Mutating a minibinder against a carboxypeptidase regulatory-like domain-containing protein

The target was a carboxypeptidase regulatory-like domain-containing protein from Rhodothermales.

Target sequence: MLRLFFSLSLLSVLALGTAGCDSEESLLGEFEGRIAVGPEARVVDGEAVYTVVDGPYGPEFVIGLFVGDLYDSDFDEYDYVLFRRPGDRPGVGAYAIDDDPTRAFGATIARVEEADEPLDAVGAILNGVGGTLALTRIDGYGFITGSFQFDARGVMAAPPNRSVDGNARGTFEARYEPPSVFRRLGLDLGI

Starting binder: SKLKKVLYNLGVPAFAPVLLLGKKGKLSAEQAIDFLKAFAKTQGTYDEELMKEAEELVREFFKQ

Here is the predicted structure of the unmutated complex.
Amino acid sequence: MLRLFFSLSLLSVLALGTAGCDSEESLLGEFEGRIAVGPEARVVDGEAVYTVVDGPYGPEFVIGLFVGDLYDSDFDEYDYVLFRRPGDRPGVGAYAIDDDPTRAFGATIARVEEADEPLDAVGAILNGVGGTLALTRIDGYGFITGSFQFDARGVMAAPPNRSVDGNARGTFEARYEPPSVFRRLGLDLGI
Amino acid sequence: SKLKKVLYNLGVPAFAPVLLLGKKGKLSAEQAIDFLKAFAKTQGTYDEELMKEAEELVREFFKQ
């Protein structure tokens, strides 16, 4: 009896594990998380996309997490998290996030505040200084499932510009988008 | 692009949203440059010659 209950519990855990992906309410093309910039934290959700762009020194893999509607949004009205790494799409695994964007995953938090006056803008931009990006699944339809947790450091844009610390954590199921999506937003700097 | 390369070498490759906000009239070129300077300094990647080049390229971007 006792071993049968343990076996049933193990099966329940395994079923919950696979159903956990389903019970996550399907993050297909979406993310959810928490972004903190200084003392202000926001529980956020939005679109999750990935691509490979032409970087200045070769191809660069990018995951973008955008609070809001990627195709409908004005850039000045949403926050984003960006992960980037040299090369093509990496495999499933846990990857370091650090402040050297050329050798591990670089991470960026950008907070864009809605502003009534065009000159007041921008909120903050921070680079990841430590943490983990886990790519836990890459499915046959091209979705990448992952999770992240990292600390960040950067600057508040409001004059006078001042240092700020932050962090982010969350989960995503990113869809592929052509590089043109990132260029349209200027994230690839197609200037 | 030259601006992309300079921003990458300054350690701030994801600075594009600030530039787009400037182009939409949300920031001036000088506000964007001041922000870029502050950001590169916090990253420990500030370089005077790269920054001068970035300033020229940002001002040119805002003229478009």

All structures and shifts in binding described here came from computation, not experiment.

The first design made K4→L and F39→Q in the starting binder, the initial reference. K4, in helix 1, had formed a salt bridge with target D188, while F39, in helix 3, had covered target I125, L126, N127, G154 and V155. The pair was predicted to be deleterious and was dropped. L4 lost the lysine's polar bonds, and Q39 reached only target I125 and V155. Glutamine probably covered these strands less well than an aromatic ring.

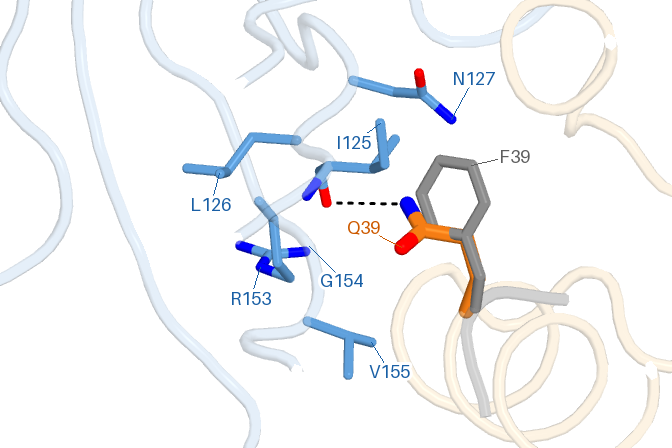
F39→Q, with the old side chain gray, the new one orange, and target residues including I125, N127 and V155 blue. The close-ups each come from a single predicted structure, whose polar contacts are dashed; the discussion ignores those that don't recur across predictions.

Next came L19→Y, L20→D and F39→Y. Unlike F39, these helix 2 leucines had only grazed the target. This was a poorer predicted binder, so the reference stood. Neither Y19 nor D20 found a steady partner, and Y39 lost target N127 and G154, perhaps because its hydroxyl fitted awkwardly.

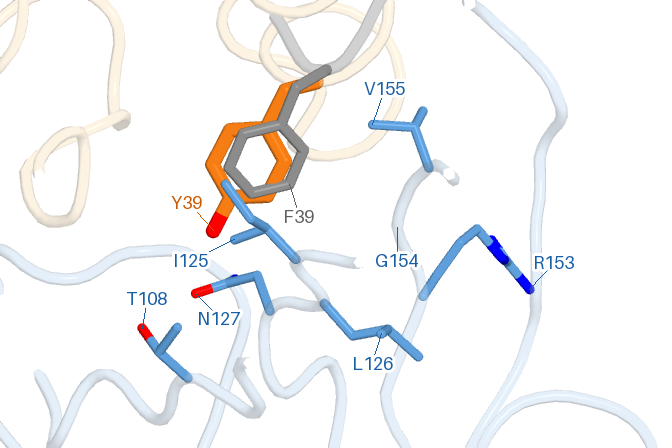
F39→Y beside target I125, L126, N127, G154 and V155.

The third design combined K24→F with F35→L. K24 had paired with target D74, and F35, in helix 3, had rested on target I125, V155 and A157. The result was predicted to be neutral and was not kept. F24 made no lasting contact and L35 retained only target A157; the contacts did not explain why these losses cost so little.

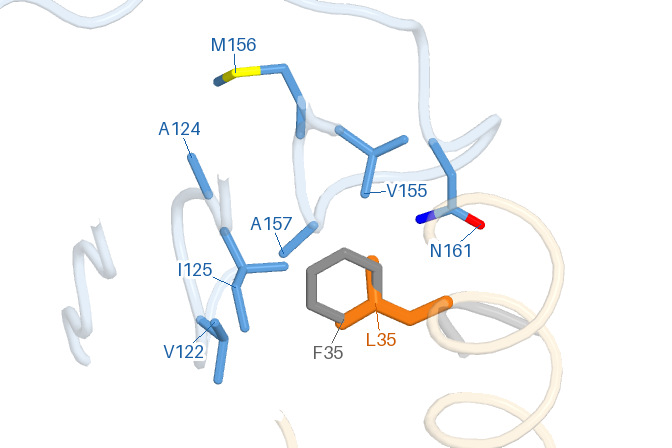
F35→L near target I125, V155 and A157.

F35→L was then paired with L21→Y, in helix 2, where the leucine had touched target D76, V112 and V122. This design was expected to enhance affinity and became the reference. Y21 stayed against target D76 and V112 and added a hydrogen bond to the target's E113 backbone. Since L35 again lost contacts, tyrosine's combination of ring and hydroxyl was the likelier source of the gain.

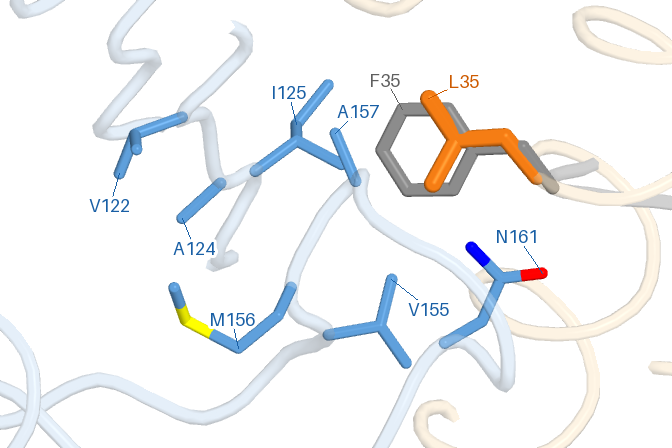
F35→L among target V122, I125, V155 and A157.

The fifth design introduced P17→L and the reversion L35→F. P17, in helix 2, had met target Y80, L185 and L187, and L35 only target A157. Together they were predicted to be beneficial, and both were carried forward. The binder shifted, placing L17 on target V112 and I125, and F35 across target V122, I125, V155 and A157. Fuller coverage of these nonpolar residues plausibly outweighed the polar bonds lost near the binder's N-terminus.

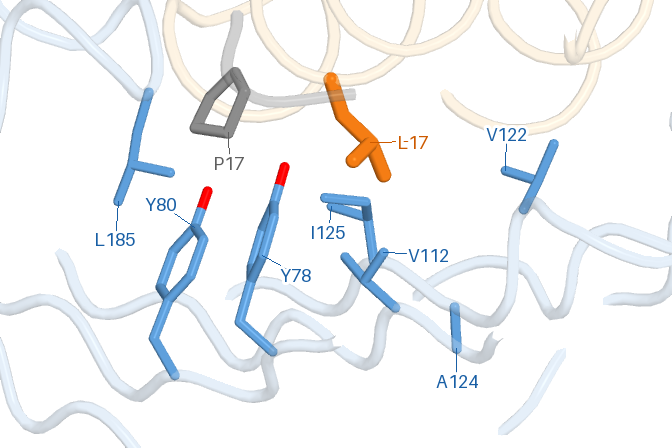
P17→L with target Y80, V112, I125 and L185.

L3→V and V12→I followed. L3 had lacked a steady partner, whereas V12, in helix 2, had sat against target P56 and L187. Predicted affinity fell sharply, and both were discarded. V3 remained unengaged, I12 merely brushed target R84, and binder L7 left target P56. Position 12 may have had little room for a larger branched side chain, though that hardly accounted for so large a drop.

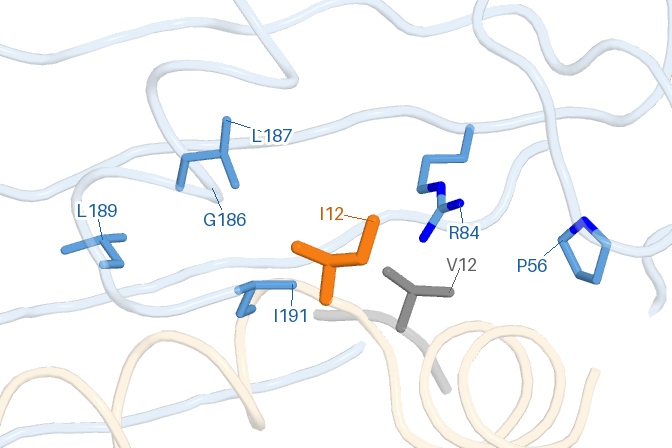
V12→I near target P56, R84 and L187.

The seventh design carried V12→S, L20→H and Q43→M. V12 had its contacts with target P56 and L187, L20 had skimmed target R184, and Q43, in helix 3, had hydrogen-bonded to target N127 and the R153 backbone. The set was expected to reduce affinity and was not adopted. S12 bonded to target N127, H20 touched target G186, and M43 leaned on target R153. Serine may have given up a useful hydrophobic contact with the target's loops.

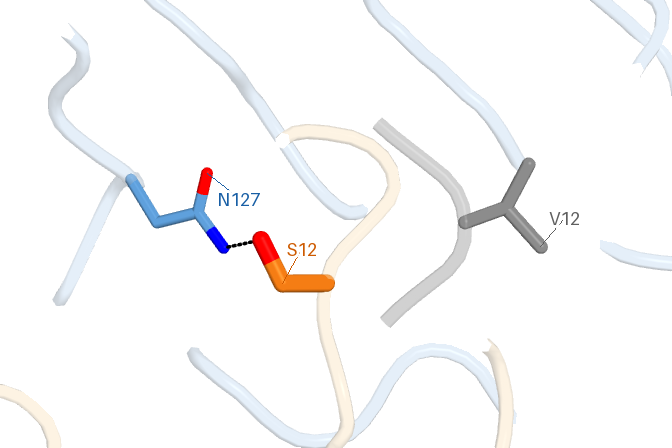
V12→S beside target N127, with the old binder overlaid on the new pose.

In the eighth design, A16→N accompanied F39→Y. A16 had touched target G186, and F39 target I125, G154 and V155. The reference remained the better predicted binder. N16 kept the alanine's contact, but Y39 lost target V155. Tyrosine again covered less of this patch than phenylalanine, a possible cause, although it was never tested alone.

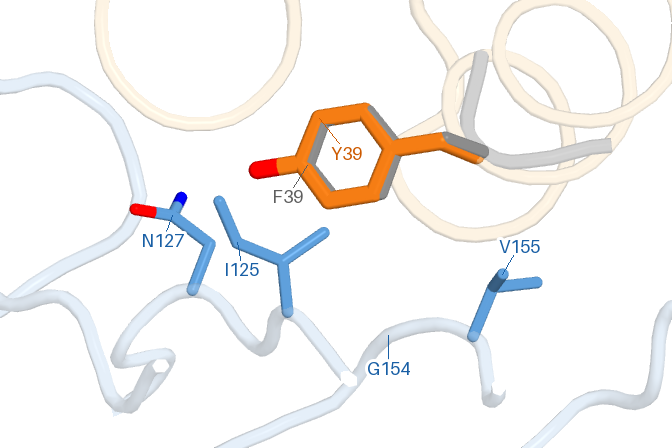
F39→Y against target I125, N127, G154 and V155.

Then came K4→A and T45→K. By now K4 touched only target I191, and T45, in a loop, had no stable contact. The combination was predicted to be beneficial and became the reference. A4 settled against target P56 and Y57, binder Y8 also reached P56, and K45 stayed unengaged. A small side chain may have let helix 1 sit closer, though an indirect effect of K45 was possible too.

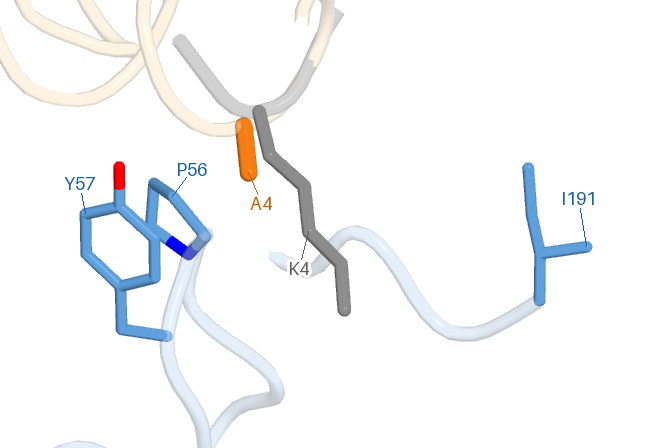
K4→A with target P56, Y57 and I191.

The tenth design tried N9→D and T42→V. N9 had no regular partner, while T42, in helix 3, had lain against target G154 and S163. It was set aside as a poorer predicted binder. D9 hydrogen-bonded to target Y57 and V42 contacted target R153, G154 and V155, but the binder moved, taking its A4 and L7 off target P56. The new contacts apparently did not repay that displacement of helix 1.

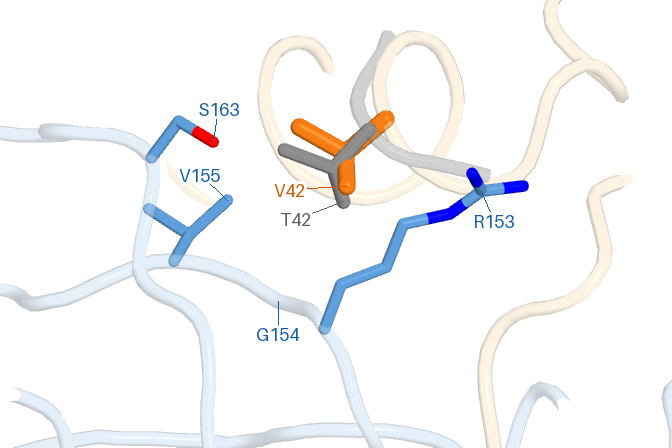
T42→V beside target R153, G154, V155 and S163.

L20→H and Q43→M returned, this time with L27→M. L20 had come to rest on target D76, Q43 still bonded to target N127 and R153, and loop residue L27 had no steady contact. These mutations were expected to enhance affinity, and all entered the reference. H20 lay against target D76 and V112, M27 reached target A157, and M43 ran along target N127 and R153. Broader packing probably compensated for the lost hydrogen bonds. The contrast with the seventh design cast suspicion on V12→S there, although M27 and the background also differed.

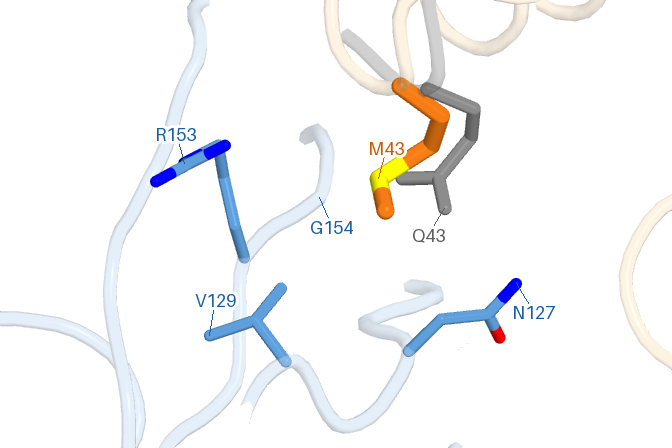
Q43→M near target N127, V129 and R153.

The twelfth design combined A4→E with Y21→L. A4 had fitted against target P56 and Y57; Y21 had contacted target V112, E113 and A121 and hydrogen-bonded to the E113 and V122 backbones. The pair was predicted to be strongly deleterious and was rejected. L21 touched target A121 and V122 but had no hydroxyl for those bonds, and neighboring H20 lost its contacts. E4 kept target Y57 but left P56, so both sites could have contributed.

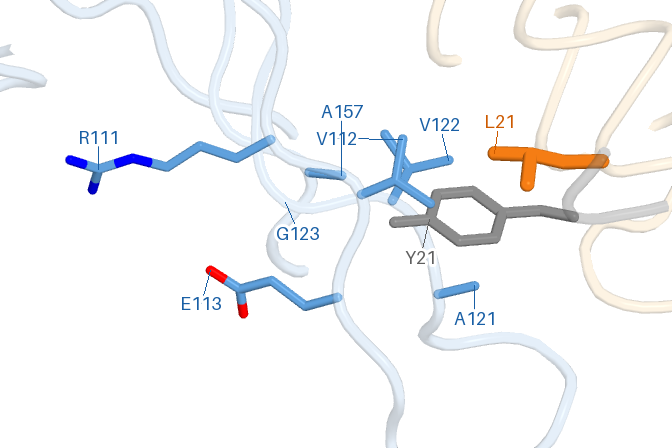
Y21→L among target V112, E113, A121 and V122.

V12→S was next combined with Q31→Y. V12 had nestled against target L187 and L189, while Q31, in helix 3, had only glanced off target L119 and P159. Predicted binding weakened, leaving the reference unchanged. S12 hydrogen-bonded to target R84, and Y31 to target N161 and the A158 backbone, but binder M27 came off target A157. New polar bonds seemed a poor exchange for nonpolar packing here.

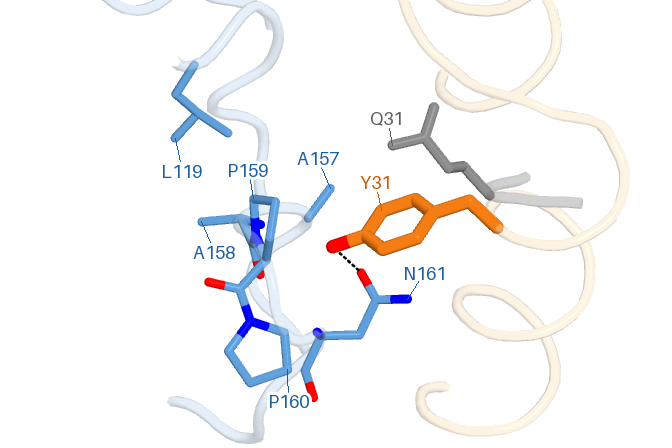
Q31→Y near target L119, A158, P159 and N161.

Another design made L7→E and A16→N. L7, in helix 1, had bridged target P56 and L189, and A16 had lightly touched target G186 and L187. The mutations were expected to reduce affinity and were not kept. N16 reached target D188, but E7 made only slight contact with target G190. A charged group likely suited the proline and leucine surface poorly.

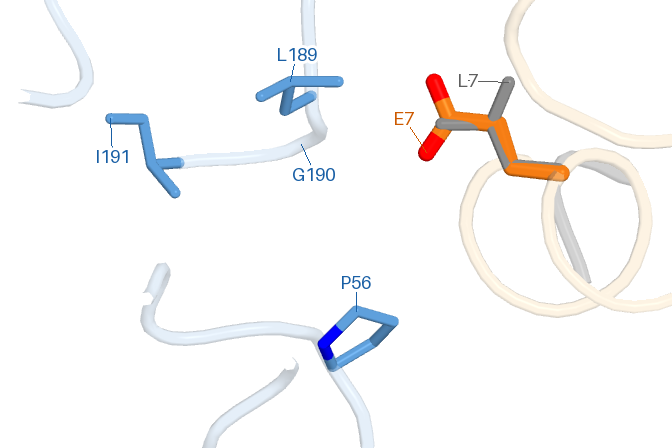
L7→E with target P56, L189, G190 and I191.

K26→Y was tried with F35→Q. K26, in a loop, had touched target E114 and bonded to the A115 backbone, while F35 had spanned target I125, V155, M156, A157 and N161. This was a far poorer predicted binder, and the reference stayed. The complex could not be modelled reliably, so no new contacts could be assigned. Putting a polar amide on a largely hydrophobic patch was a plausible cause, but losing K26 could also have mattered.

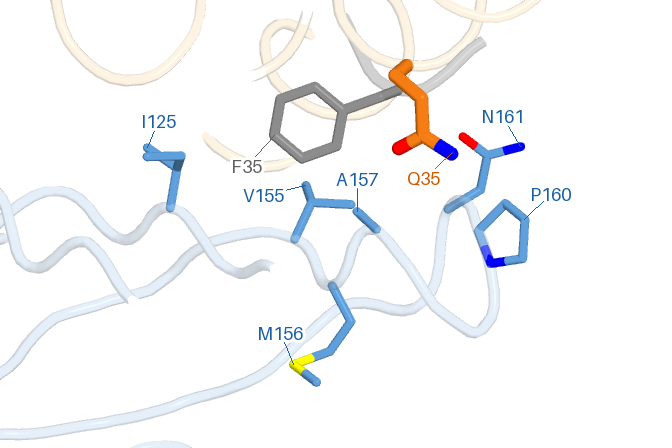
F35→Q beside target I125, V155, M156, A157 and N161.

The best design overall was the eleventh, carrying K4→A, P17→L, L20→H, L21→Y, L27→M, Q43→M and T45→K. It was a far better predicted binder than the start, with a confidently modelled interface.

Final sequence: SKLAKVLYNLGVPAFALVLHYGKKGKMSAEQAIDFLKAFAKTMGKYDEELMKEAEELVREFFKQ

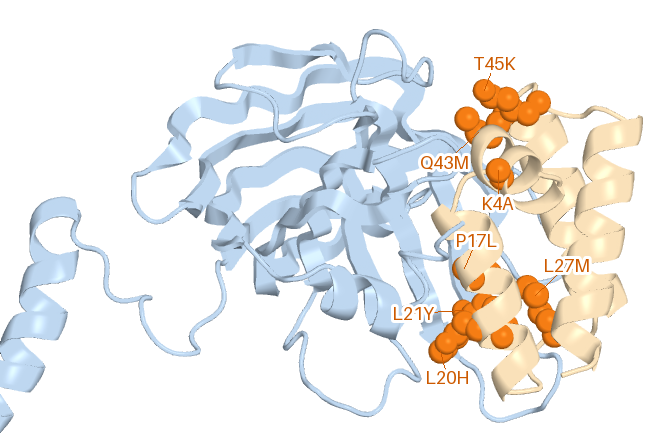
The whole final complex, with the target pale blue, the binder pale orange and side chains that differ from the start as orange spheres.

For this target, the predictions favored hydrophobic coverage of the strands around I125 and V155, supplied by binder F35, F39 and L17, with M27, T42 and M43 at the edges. Leucine was tolerated at 35, though it covered less. They also favored tyrosine at binder position 21, able both to pack and to bond to the target's E113 and V122 backbones, with H20 alongside. Against the target's loops at P56, Y57, L187 and L189, they preferred a small residue at binder position 4, together with L7, Y8 and V12.

The predictions disfavored designs with polar or charged replacements at binder positions 7, 12 and 35, isoleucine at 12, or glutamine or tyrosine at 39, and extra hydrogen bonds did not rescue designs that loosened this packing. Because the mutations always came in groups, each of these preferences remained an inference.